Mutating an antibody Fv against Lengsin

The target is the GS beta-grasp domain of human Lengsin: NRLQFVRFEATDLHGVSRSKTIPAHFFQEKVSHGVCMPRGYLEVIPNPKDNEMNNIRATCFNSDIVLMPELSTFRVLPWADRTARVICDTFTVTG

The starting Fv, with each chain numbered sequentially: VH: QITLKESGPTLVKPTQTLTLTCTFSGFSLSKYGRGASWIRQPPGKALEWLASILTSDREVYNPSLKSRLTVTKDTSKNQVVLTMTNMDPVDTATYYCARDKHNRFDYWGQGTLVTVSS VL: DIQMTQSPSSLSTSVGDRVTITCRASQDIYGFVAWYQQKPGKAPKLLIYDASKLQSGVASRFSGSGSGTDFTFTISSLQPEDVATYFCQQYLFAPFTFGQGTKLEIK

The predicted pose of the binder on its target:
């Protein structure tokens, strides 16, 4: 079956897996640009990496972090309907 | 200018362990979104992905060869090393290293032909 | 494992002709397809990624299209320097797999 959702997962400061779910048809573009997260998310994500991608500020307006997927971790979830997940690294939006 | 260069033996005997080194210039293996991968091509045959080592230090292996492969990274030398155990004549191929960007390969080394024979 | 089936296996055509090569994935890989050119004795060169995006520094006569399972690579006007073997690659599901290649020659 065709996927409908992809979960972008990261582990927060409390050791809890957090995710943002994106419709599957946007997934490929999000691999290149990442998924933007609100300012408060920084309080629960350990040690975001420095942003080295030039276009993140333009695409992440009004957001403090970006989740960048590690595509090699992409897997279909057998317990969720037409859903996959990808594990992400976290970055600050600042250059 | 980004360049990659494979180094190591060109002739290996059956059962021996192959060790290949890929040296990168013009970019750092520590930068996000840039990993390194090993791909081989037997003479006249299709390319076969072997292994990748990513910026996160995550290692990913072709399942059919996983028990024989180890990939490591030395960021201080900007090098990636592939080790493949128990070599057999069917492993004769040109071995390439490549820069890995989201599991596609945007820069390749020139490759090194490794012949496995007695 | 995802099989990438390329067609044709070889092609001989004239300078200036339009060249079309297809690749079929054994399951849905969305647009996670790359196309490579490999000239004799040389390493592969990435031409197209994400099914249709042109890699930086690649001539505009090369293009790609498709989604799901069916993908097409096109050379709009064949040049003498385009003699090479062309491969597709899927990069969504490990192991990342390549098509068997299409050898392109000039008549």
């Amino acid at each position: 079956n065709r996927l409908q959702f992809v979960r972008f997962e990261a582990t927060d400061l409390h050791g809890v897996s957090r995710s943002k779910t994106i419709p599957a048809h946007f997934f490929q573009e999000k691999v290149s640009h990442g998924v933007c997260m609100p300012r408060g998310y920084l309080e629960v994500i350990p040690n975001p990496k420095d942003n080295e991608m030039n276009n993140i500020r333009a695409t992440c307006f009004n957001s403090d972090i970006v989740l960048m997927p590690e595509l090699s971790t992409f897997r279909v979830l057998p317990w969720a309907d037409r859903t996959a997940r990808v594990i992400c690294d976290t970055f600050t939006v600042t250059g | 200018q980004i360049t990659l260069k494979e180094s190591g033996p060109t002739l290996v005997k059956p059962t021996q362990t192959l060790t290949l080194t890929c040296t990168f210039s013009g970019f750092s293996l520590s930068k996000y979104g840039r990993g390194a991968s090993w791909i081989r091509q037997p003479p006249g045959k299709a390319l076969e992905w072997l292994a990748s080592i990513l910026t996160s230090d995550r290692e990913v292996y072709n399942p059919s060869l996983k028990s024989r492969l180890t990939v490591t990274k030395d960021t201080s030398k900007n090098q990636v090393v592939l080790t493949m155990t128990n070599m057999d004549p069917v492993d004769t191929a040109t071995y390439y290293c490549a820069r890995d960007k989201h599991n596609r390969f945007d820069y390749w080394g020139q490759g090194t032909l490794v012949t496995v024979s007695s | 494992d995802i099989q990438m089936t390329q067609s044709p296996s070889s092609l001989s055509t004239s300078v200036g002709d339009r060249v079309t090569i297809t690749c079929r994935a054994s399951q849905d890989i969305y647009g996670f397809v790359a196309w490579y050119q490999q000239k004799p004795g040389k390493a592969p060169k990435l031409l197209i990624y994400d099914a249709s995006k042109l890699q930086s520094g690649v001539a505009s006569r090369f293009s790609g299209s498709g989604s799901g399972t069916d993908f097409t690579f096109t050379i709009s006007s064949l040049q003498p320097e385009d003699v090479a073997t062309y491969f597709c690659q899927q990069y969504l599901f490990a192991p990342f797999t390549f098509g068997q290649g299409t050898k392109l020659e000039i008549k």

Every structure and binding effect here comes from computation, not from measurement.

Q: After heavy Tyr32→Phe, light Tyr30→Trp and light Phe93→Gln, does the antibody bind more or less avidly?

A: Slightly more avidly, by prediction, and this mutant becomes the parent. Without its hydroxyl, heavy 32 in CDR-H1 loses a hydrogen bond to the target Met68 backbone but still lies against Met68, Asp89 and Phe91. In CDR-L1, the larger light Trp30 leaves target Arg2 and reaches Ala24, Phe27 and Phe74, while light Gln93 in CDR-L3 gives up most of the old packing on target Phe74 and Val76. The tryptophan's hydrophobic surface may offset that loss.

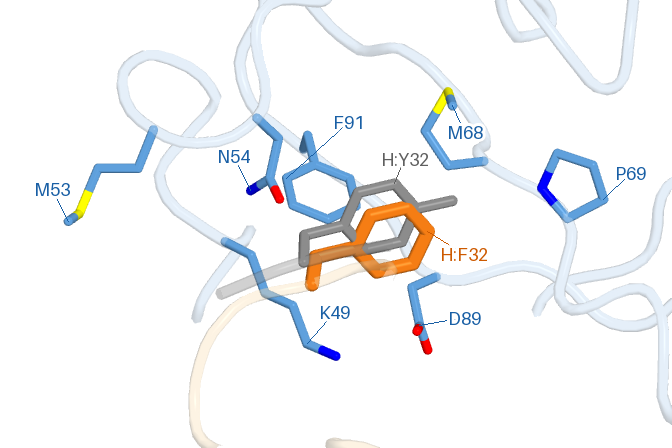
Heavy Tyr32→Phe near target Met68, Asp89 and Phe91, with the old side chain gray, the new orange and the target blue. Only one of the repeated predictions is pictured each time, with dashes for its possible hydrogen bonds; some don't hold up in repeat predictions, and the text doesn't count them.

Q: Should heavy Phe32→Pro, heavy Asp100→Arg and light Trp30→Tyr together be considered a downgrade from the parent?

A: Probably a downgrade in predicted binding, so the parent stays. Heavy Arg100 in CDR-H3 forms a salt bridge with target Glu70, where aspartate had no steady partner. But the pose shifts, heavy Pro32 keeps only target Phe91, and light Tyr30 keeps only target Phe27.

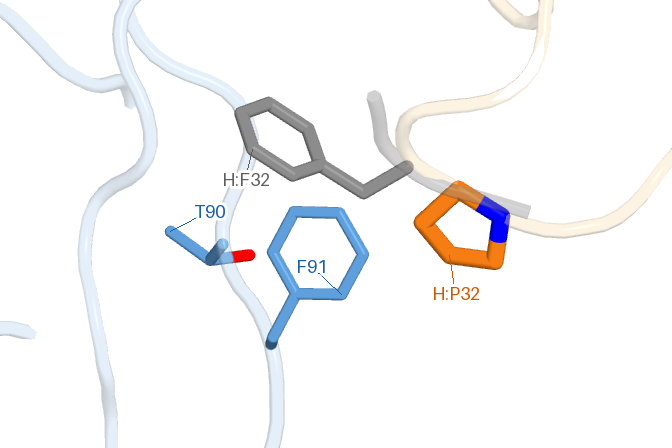
Heavy Phe32→Pro beside target Thr90 and Phe91.

Q: Compared with the parent, do heavy Phe32→Pro, heavy Asp100→Ile, light Trp30→Tyr and light Gly31→Ser improve binding?

A: No, predicted binding declines sharply, and the antibody cannot be placed reliably. In the parent, the backbone of light Gly31 hydrogen-bonds to target Gln28. A side chain might crowd that close approach, though the other mutations could share the blame.

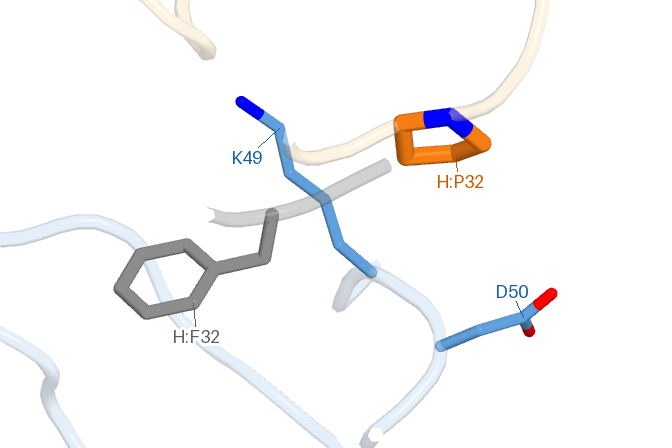
Heavy Phe32→Pro with target Lys49 and Asp50.

Q: Consider heavy Phe32→Pro, heavy Thr55→Ser, heavy His102→Asn and light Trp30→Tyr. Worth it?

A: Yes, a gain is predicted, and this is the new parent. Heavy His102 only grazed target Leu71, whereas Asn102 rests on it and hydrogen-bonds to the backbone of Pro69 and Leu71. A small amide plausibly suits this exposed main chain. Heavy Asn103 also gains a bond to target Ser72, and light Lys53 to target Ser32. Light Tyr30 retains target Leu3 and Phe27, while heavy Pro32 and Ser55 make no lasting contact.

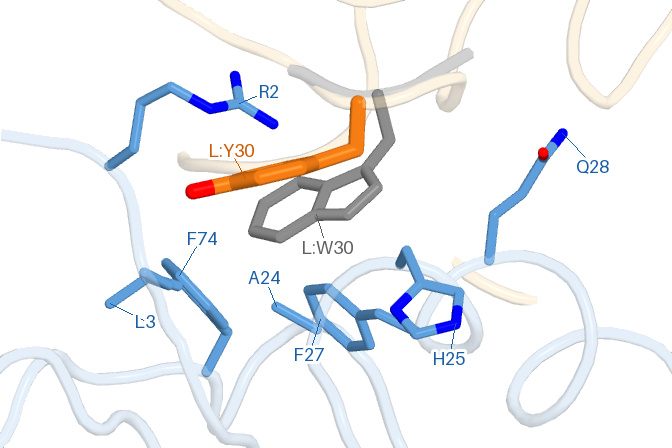
Light Trp30→Tyr among target Leu3, Ala24, Phe27 and Phe74.

Q: True or false: heavy Asn102→Phe with light Tyr30→Leu, Gly31→His and Lys53→His would outperform the parent.

A: False, it is predicted to underperform badly, and no trustworthy pose emerges. Phenylalanine lacks the polar side chain with which heavy Asn102 can bond to the target backbone. The light mutations also alter positions that held target Leu3, Phe27, Gln28 and Ser32, so several causes are possible.

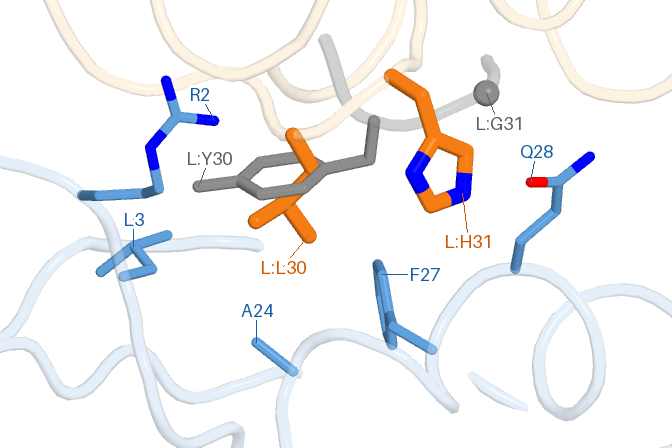
Light Tyr30→Leu and Gly31→His near target Leu3, Phe27 and Gln28.

Q: Should heavy Gly33→Leu, heavy Asp100→Ile and light Gly31→Thr be considered a gain-of-binding combination?

A: No, a large loss is computed, with no dependable pose. Neither heavy position had a steady hold on the target. Replacing glycines may restrict the shapes of CDR-H1 and CDR-L1, including the backbone that meets target Gln28.

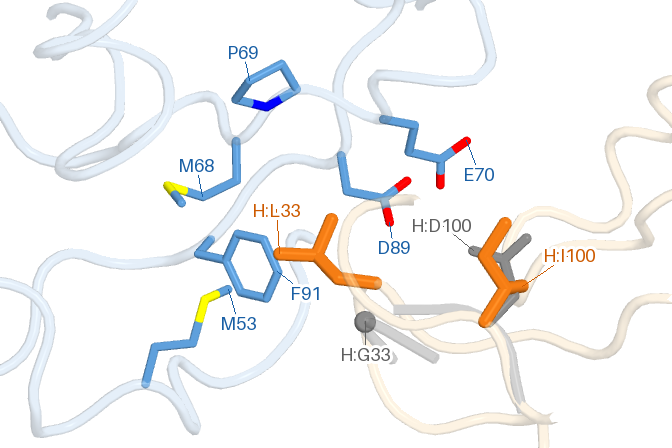
Heavy Gly33→Leu and Asp100→Ile near target Met68, Glu70 and Phe91.

Q: After heavy Asp100→Arg and Lys101→Phe, is binding more or less avid?

A: More avid, the prediction says, and both mutations pass into the parent. Heavy Arg100 forms a salt bridge with target Glu70, a carboxylate that the old aspartate would tend to repel, while heavy Arg58 and Ser56 give up their bonds to it. Heavy Asn103 now bonds to the backbone of target Pro69 and Leu71, and heavy Val60 meets target Ser72. Heavy 101 has no steady contact before or after, though an indirect contribution remains possible.

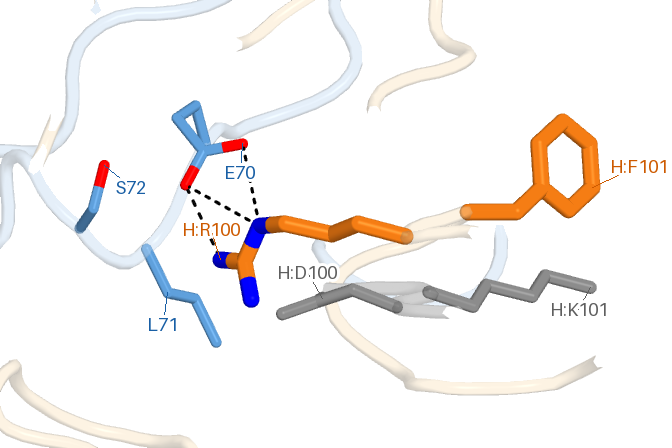
Heavy Asp100→Arg and Lys101→Phe beside target Glu70, Leu71 and Ser72.

Q: Is the mutant with heavy Pro32→Leu, Leu54→Tyr and Asn102→Val, plus light Ala51→Asn, a downgrade from the parent?

A: Yes, a steep predicted downgrade. Heavy Leu32 extends beyond target Phe91 to Asp50, Met53 and Met68, and heavy Tyr54 adds a hydrogen bond to target Glu70. Heavy 102 and light 51 only brush the target in either form. However, heavy Asn103 loses its hold on target Pro69 and Leu71, which may matter more than the added contacts.

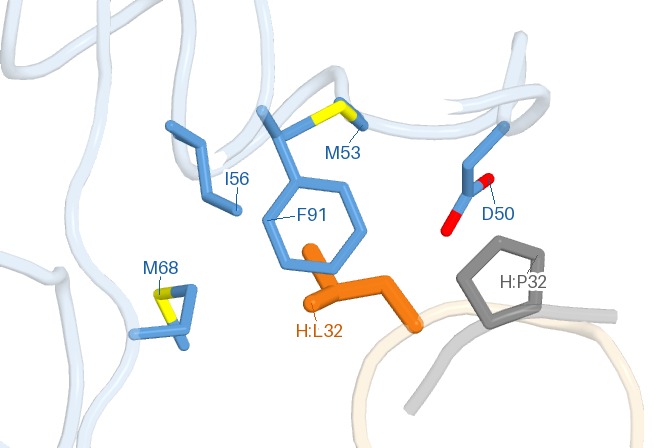
Heavy Pro32→Leu among target Asp50, Met53, Met68 and Phe91.

Q: Against the parent, do heavy Val60→Gln and light Tyr91→Phe improve binding?

A: No, modelled binding declines greatly, and the pose is uncertain. Heavy Val60 in CDR-H2 sat against target Ser72, and light Tyr91 in CDR-L3 against target Leu71. The longer, polar glutamine may fit poorly, or the tyrosine hydroxyl may support the site; the contacts cannot settle which.

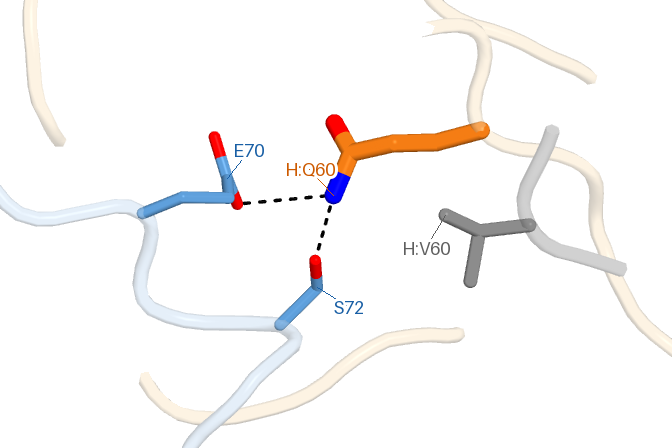
Heavy Val60→Gln near target Glu70 and Ser72.

Q: Suppose we try heavy Pro32→Gln with light Tyr30→Leu and Asp50→His. Worth it?

A: No, binding is predicted to fall a long way. Heavy 32 trades target Phe91 for Lys49. Light Leu30 keeps target Phe27 but loses Arg2 and Leu3, including the tyrosine's bond to the Leu3 backbone. Light His50 in CDR-L2 keeps target Ser32 but releases Gln28, and the salt bridge from light Asp28 to target Arg2 disappears. New polar contacts on the heavy chain apparently do not compensate.

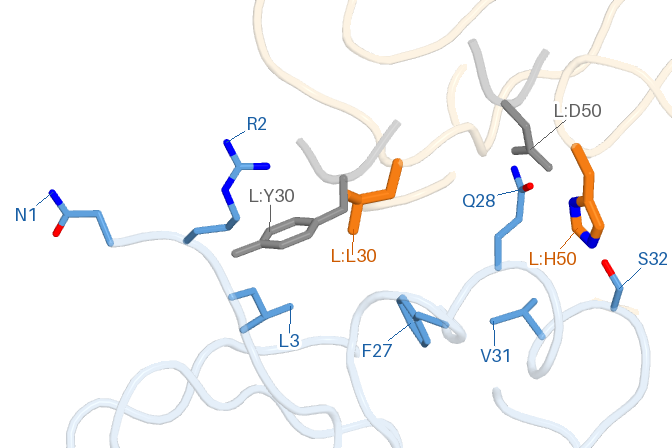
Light Tyr30→Leu and Asp50→His with target Leu3, Phe27, Gln28 and Ser32.

Q: True or false: heavy Arg100→Asn with light Tyr30→Leu, Tyr91→Met and Leu92→Met would outperform the parent.

A: False, its computed binding is far weaker. Neutral heavy Asn100 drops the bridge to target Glu70. Light Leu30 holds only target Phe27, light Met91 scarcely reaches target Leu71, and light Met92 keeps target Phe74 but loses Phe27. These side chains seem to cover the hydrophobic patch less fully.

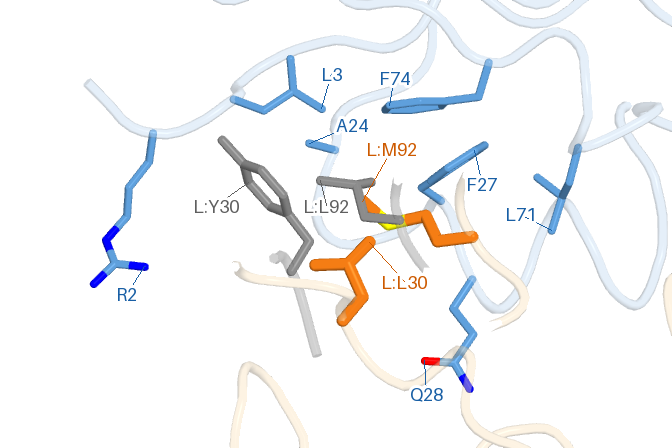
Light Tyr30→Leu and Leu92→Met near target Leu3, Phe27 and Phe74.

Q: Do heavy Arg58→Gln and light Gln93→Ile make a gain-of-binding mutant?

A: No, a large loss is predicted. Light Ile93 lies against target Phe74 as glutamine did, but the shorter heavy Gln58 loses arginine's hydrogen bond to target Ser72. Heavy Val60 also leaves that serine, and heavy Asn103 loses its bond to target Pro69, suggesting a looser fit along this stretch.

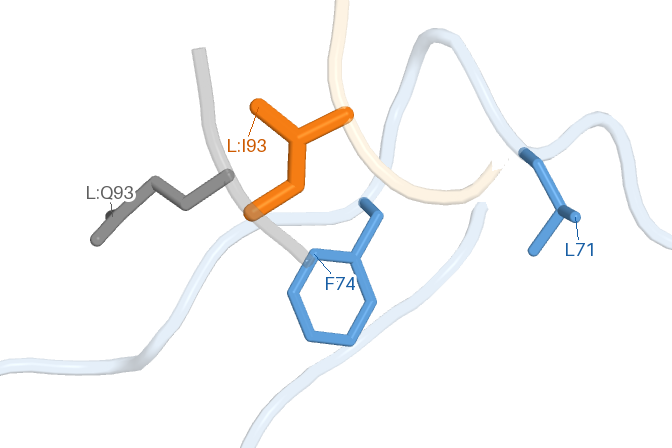
Light Gln93→Ile beside target Leu71 and Phe74.

Q: After heavy Asn103→Tyr and light Phe32→Leu, does the antibody bind more or less avidly?

A: Far less avidly, by prediction, with no credible pose. Heavy Asn103 bonded to the target backbone, where a bulky ring may not fit. Light Phe32 spanned target Phe27, Gln28, Val31 and Leu71, a surface probably too broad for leucine.

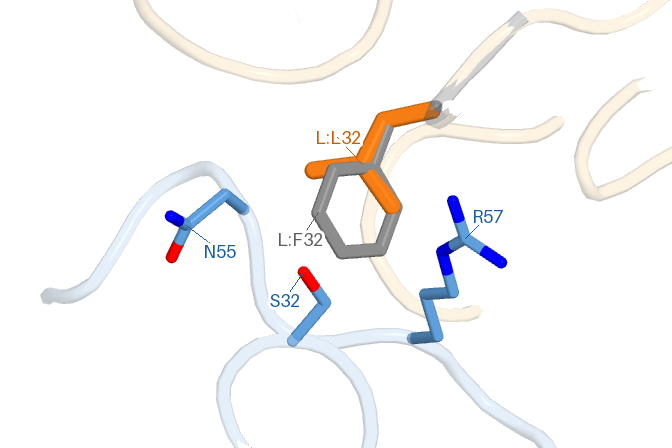
Light Phe32→Leu with target Ser32, Asn55 and Arg57.

Q: Should we count heavy Leu54→His with light Tyr91→Phe and Leu92→Phe as a downgrade?

A: Yes, a severe predicted downgrade, and the placement is unreliable. Heavy Leu54 leaned on target Glu70, light Tyr91 on target Leu71, and light Leu92 on target Phe27 and Phe74. Rigid rings may fit poorly where the leucines sat, and the light Tyr91 hydroxyl is again missing.

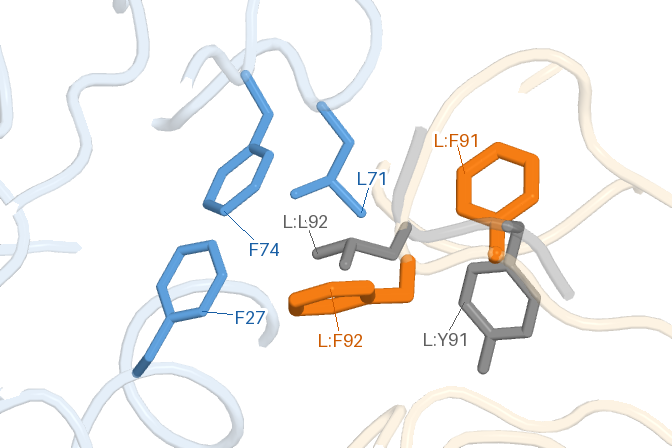
Light Leu92→Phe and Tyr91→Phe near target Phe27, Leu71 and Phe74.

Q: Compared with the parent, is binding improved by heavy Leu54→Arg and Arg100→Ser with light Tyr30→Glu and Tyr91→Leu?

A: No, computed binding drops steeply, leaving no reliable complex to inspect. Heavy Ser100 cannot form a salt bridge with target Glu70, and heavy Arg54 brings no evident rescue. Light Glu30 would put a charge beside hydrophobic target Leu3 and Phe27, while light Leu91 removes a ring from beside target Leu71.

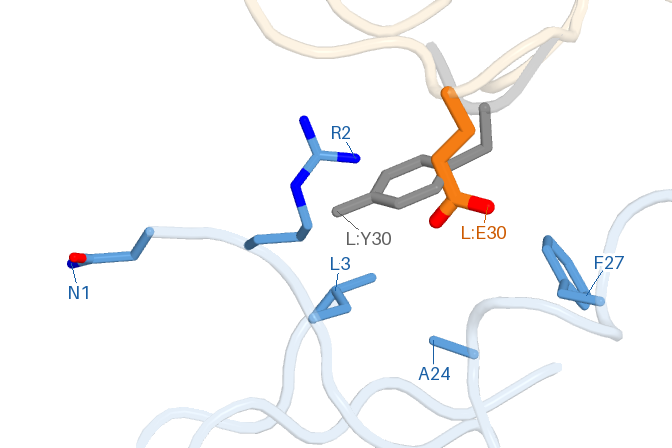
Light Tyr30→Glu near target Arg2, Leu3 and Phe27.

Q: How about heavy Arg100→Val and light Tyr30→Phe? Worth it?

A: Not for binding; little change is expected, and the parent stays. Heavy Val100 has no bridge to target Glu70, but heavy Arg58 and Ser56 resume their bonds to it. Light Phe30 loses target Arg2 and the Leu3 backbone bond, yet covers Leu3, Ala24 and Phe27. This suggests that the ring matters more than its hydroxyl, and that target Glu70 can change partners.

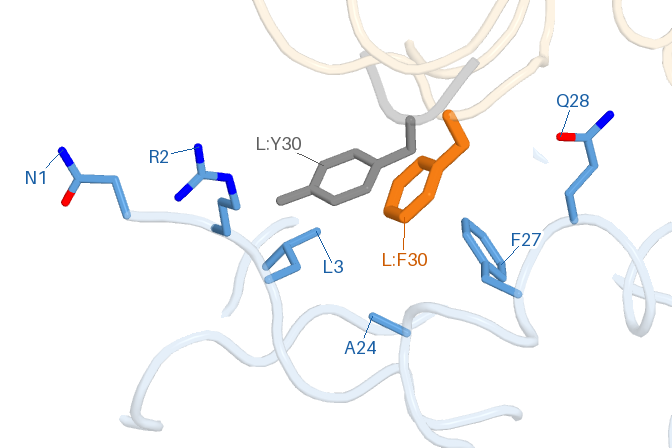
Light Tyr30→Phe among target Leu3, Ala24 and Phe27.

Q: True or false: heavy Arg100→His with light Tyr30→Ala would outperform the parent.

A: False, it is predicted to fall far short, without a convincing pose. Histidine is mostly neutral, a doubtful substitute opposite target Glu70, and alanine offers little to target Leu3 and Phe27. Since the previous mutant manages without heavy Arg100, the missing light-chain ring is the likelier cause.

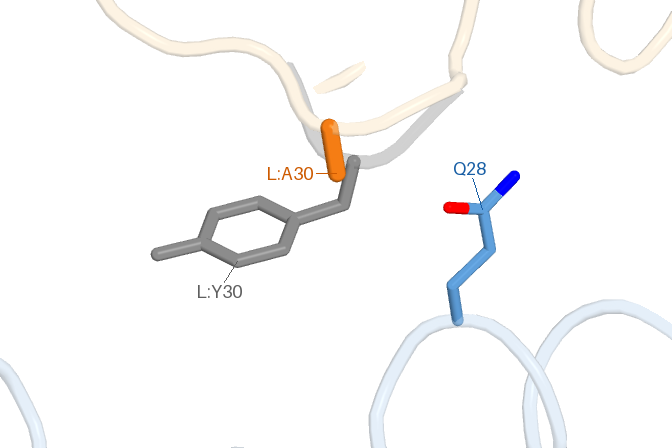
Light Tyr30→Ala with target Gln28.

Q: Is heavy Asn102→Arg with light Tyr30→Trp and Tyr91→Lys a gain-of-binding mutant?

A: No, it loses much of its predicted binding. The pose shifts, heavy Arg102 finds no steady partner, and heavy Asn103 loses its bonds to the target backbone. Light Trp30 leaves target Arg2 and Leu3 for Ala24 and Gln28, while charged light Lys91 hardly meets hydrophobic target Leu71. Tryptophan was tolerated earlier, so suspicion falls more on the new charges.

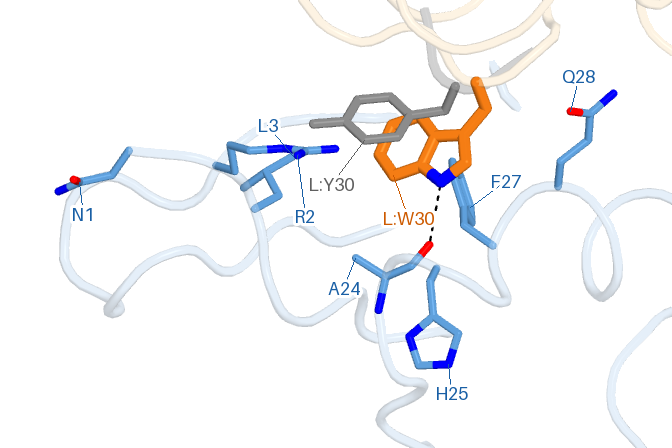
Light Tyr30→Trp near target Ala24, Phe27 and Gln28.

The best design overall is the parent formed by heavy Asp100→Arg and Lys101→Phe. Relative to the start, it also carries heavy Tyr32→Pro, Thr55→Ser and His102→Asn, and light Phe93→Gln. Its predicted binding is far better than the start's, and its interface is modelled with moderate confidence.

Its sequence: VH: QITLKESGPTLVKPTQTLTLTCTFSGFSLSKPGRGASWIRQPPGKALEWLASILSSDREVYNPSLKSRLTVTKDTSKNQVVLTMTNMDPVDTATYYCARRFNNRFDYWGQGTLVTVSS VL: DIQMTQSPSSLSTSVGDRVTITCRASQDIYGFVAWYQQKPGKAPKLLIYDASKLQSGVASRFSGSGSGTDFTFTISSLQPEDVATYFCQQYLQAPFTFGQGTKLEIK

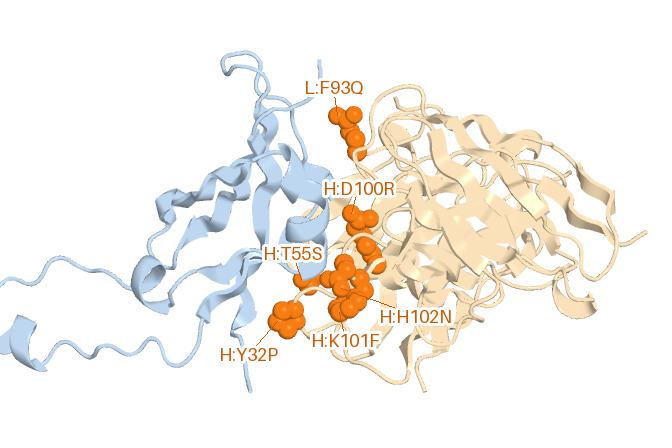
The final complex, with the target pale blue, the antibody pale orange and side chains that differ from the start as orange spheres.

What does this target want? The mutations come in groups, so each preference is an inference. On the light chain, the predictions favor hydrophobic cover for target Leu3, Phe27, Val31, Leu71 and Phe74, supplied by an aromatic ring at light 30 together with light Phe32, Tyr91 and Leu92. Light Gly31, Asp50 and Lys53 add hydrogen bonds to the target helix at Gln28 and Ser32.

On the heavy chain, they favor small amides at 102 and 103 for the backbone of target Pro69 and Leu71, and an arginine, at heavy 100 or 58, opposite target Glu70. Heavy Leu54 and Val60 provide modest nonpolar packing alongside. The predictions argue against adding a side chain at light 31, removing the ring at light 30, replacing light Tyr91, or putting hydrophobic or bulky residues at heavy 102 and 103.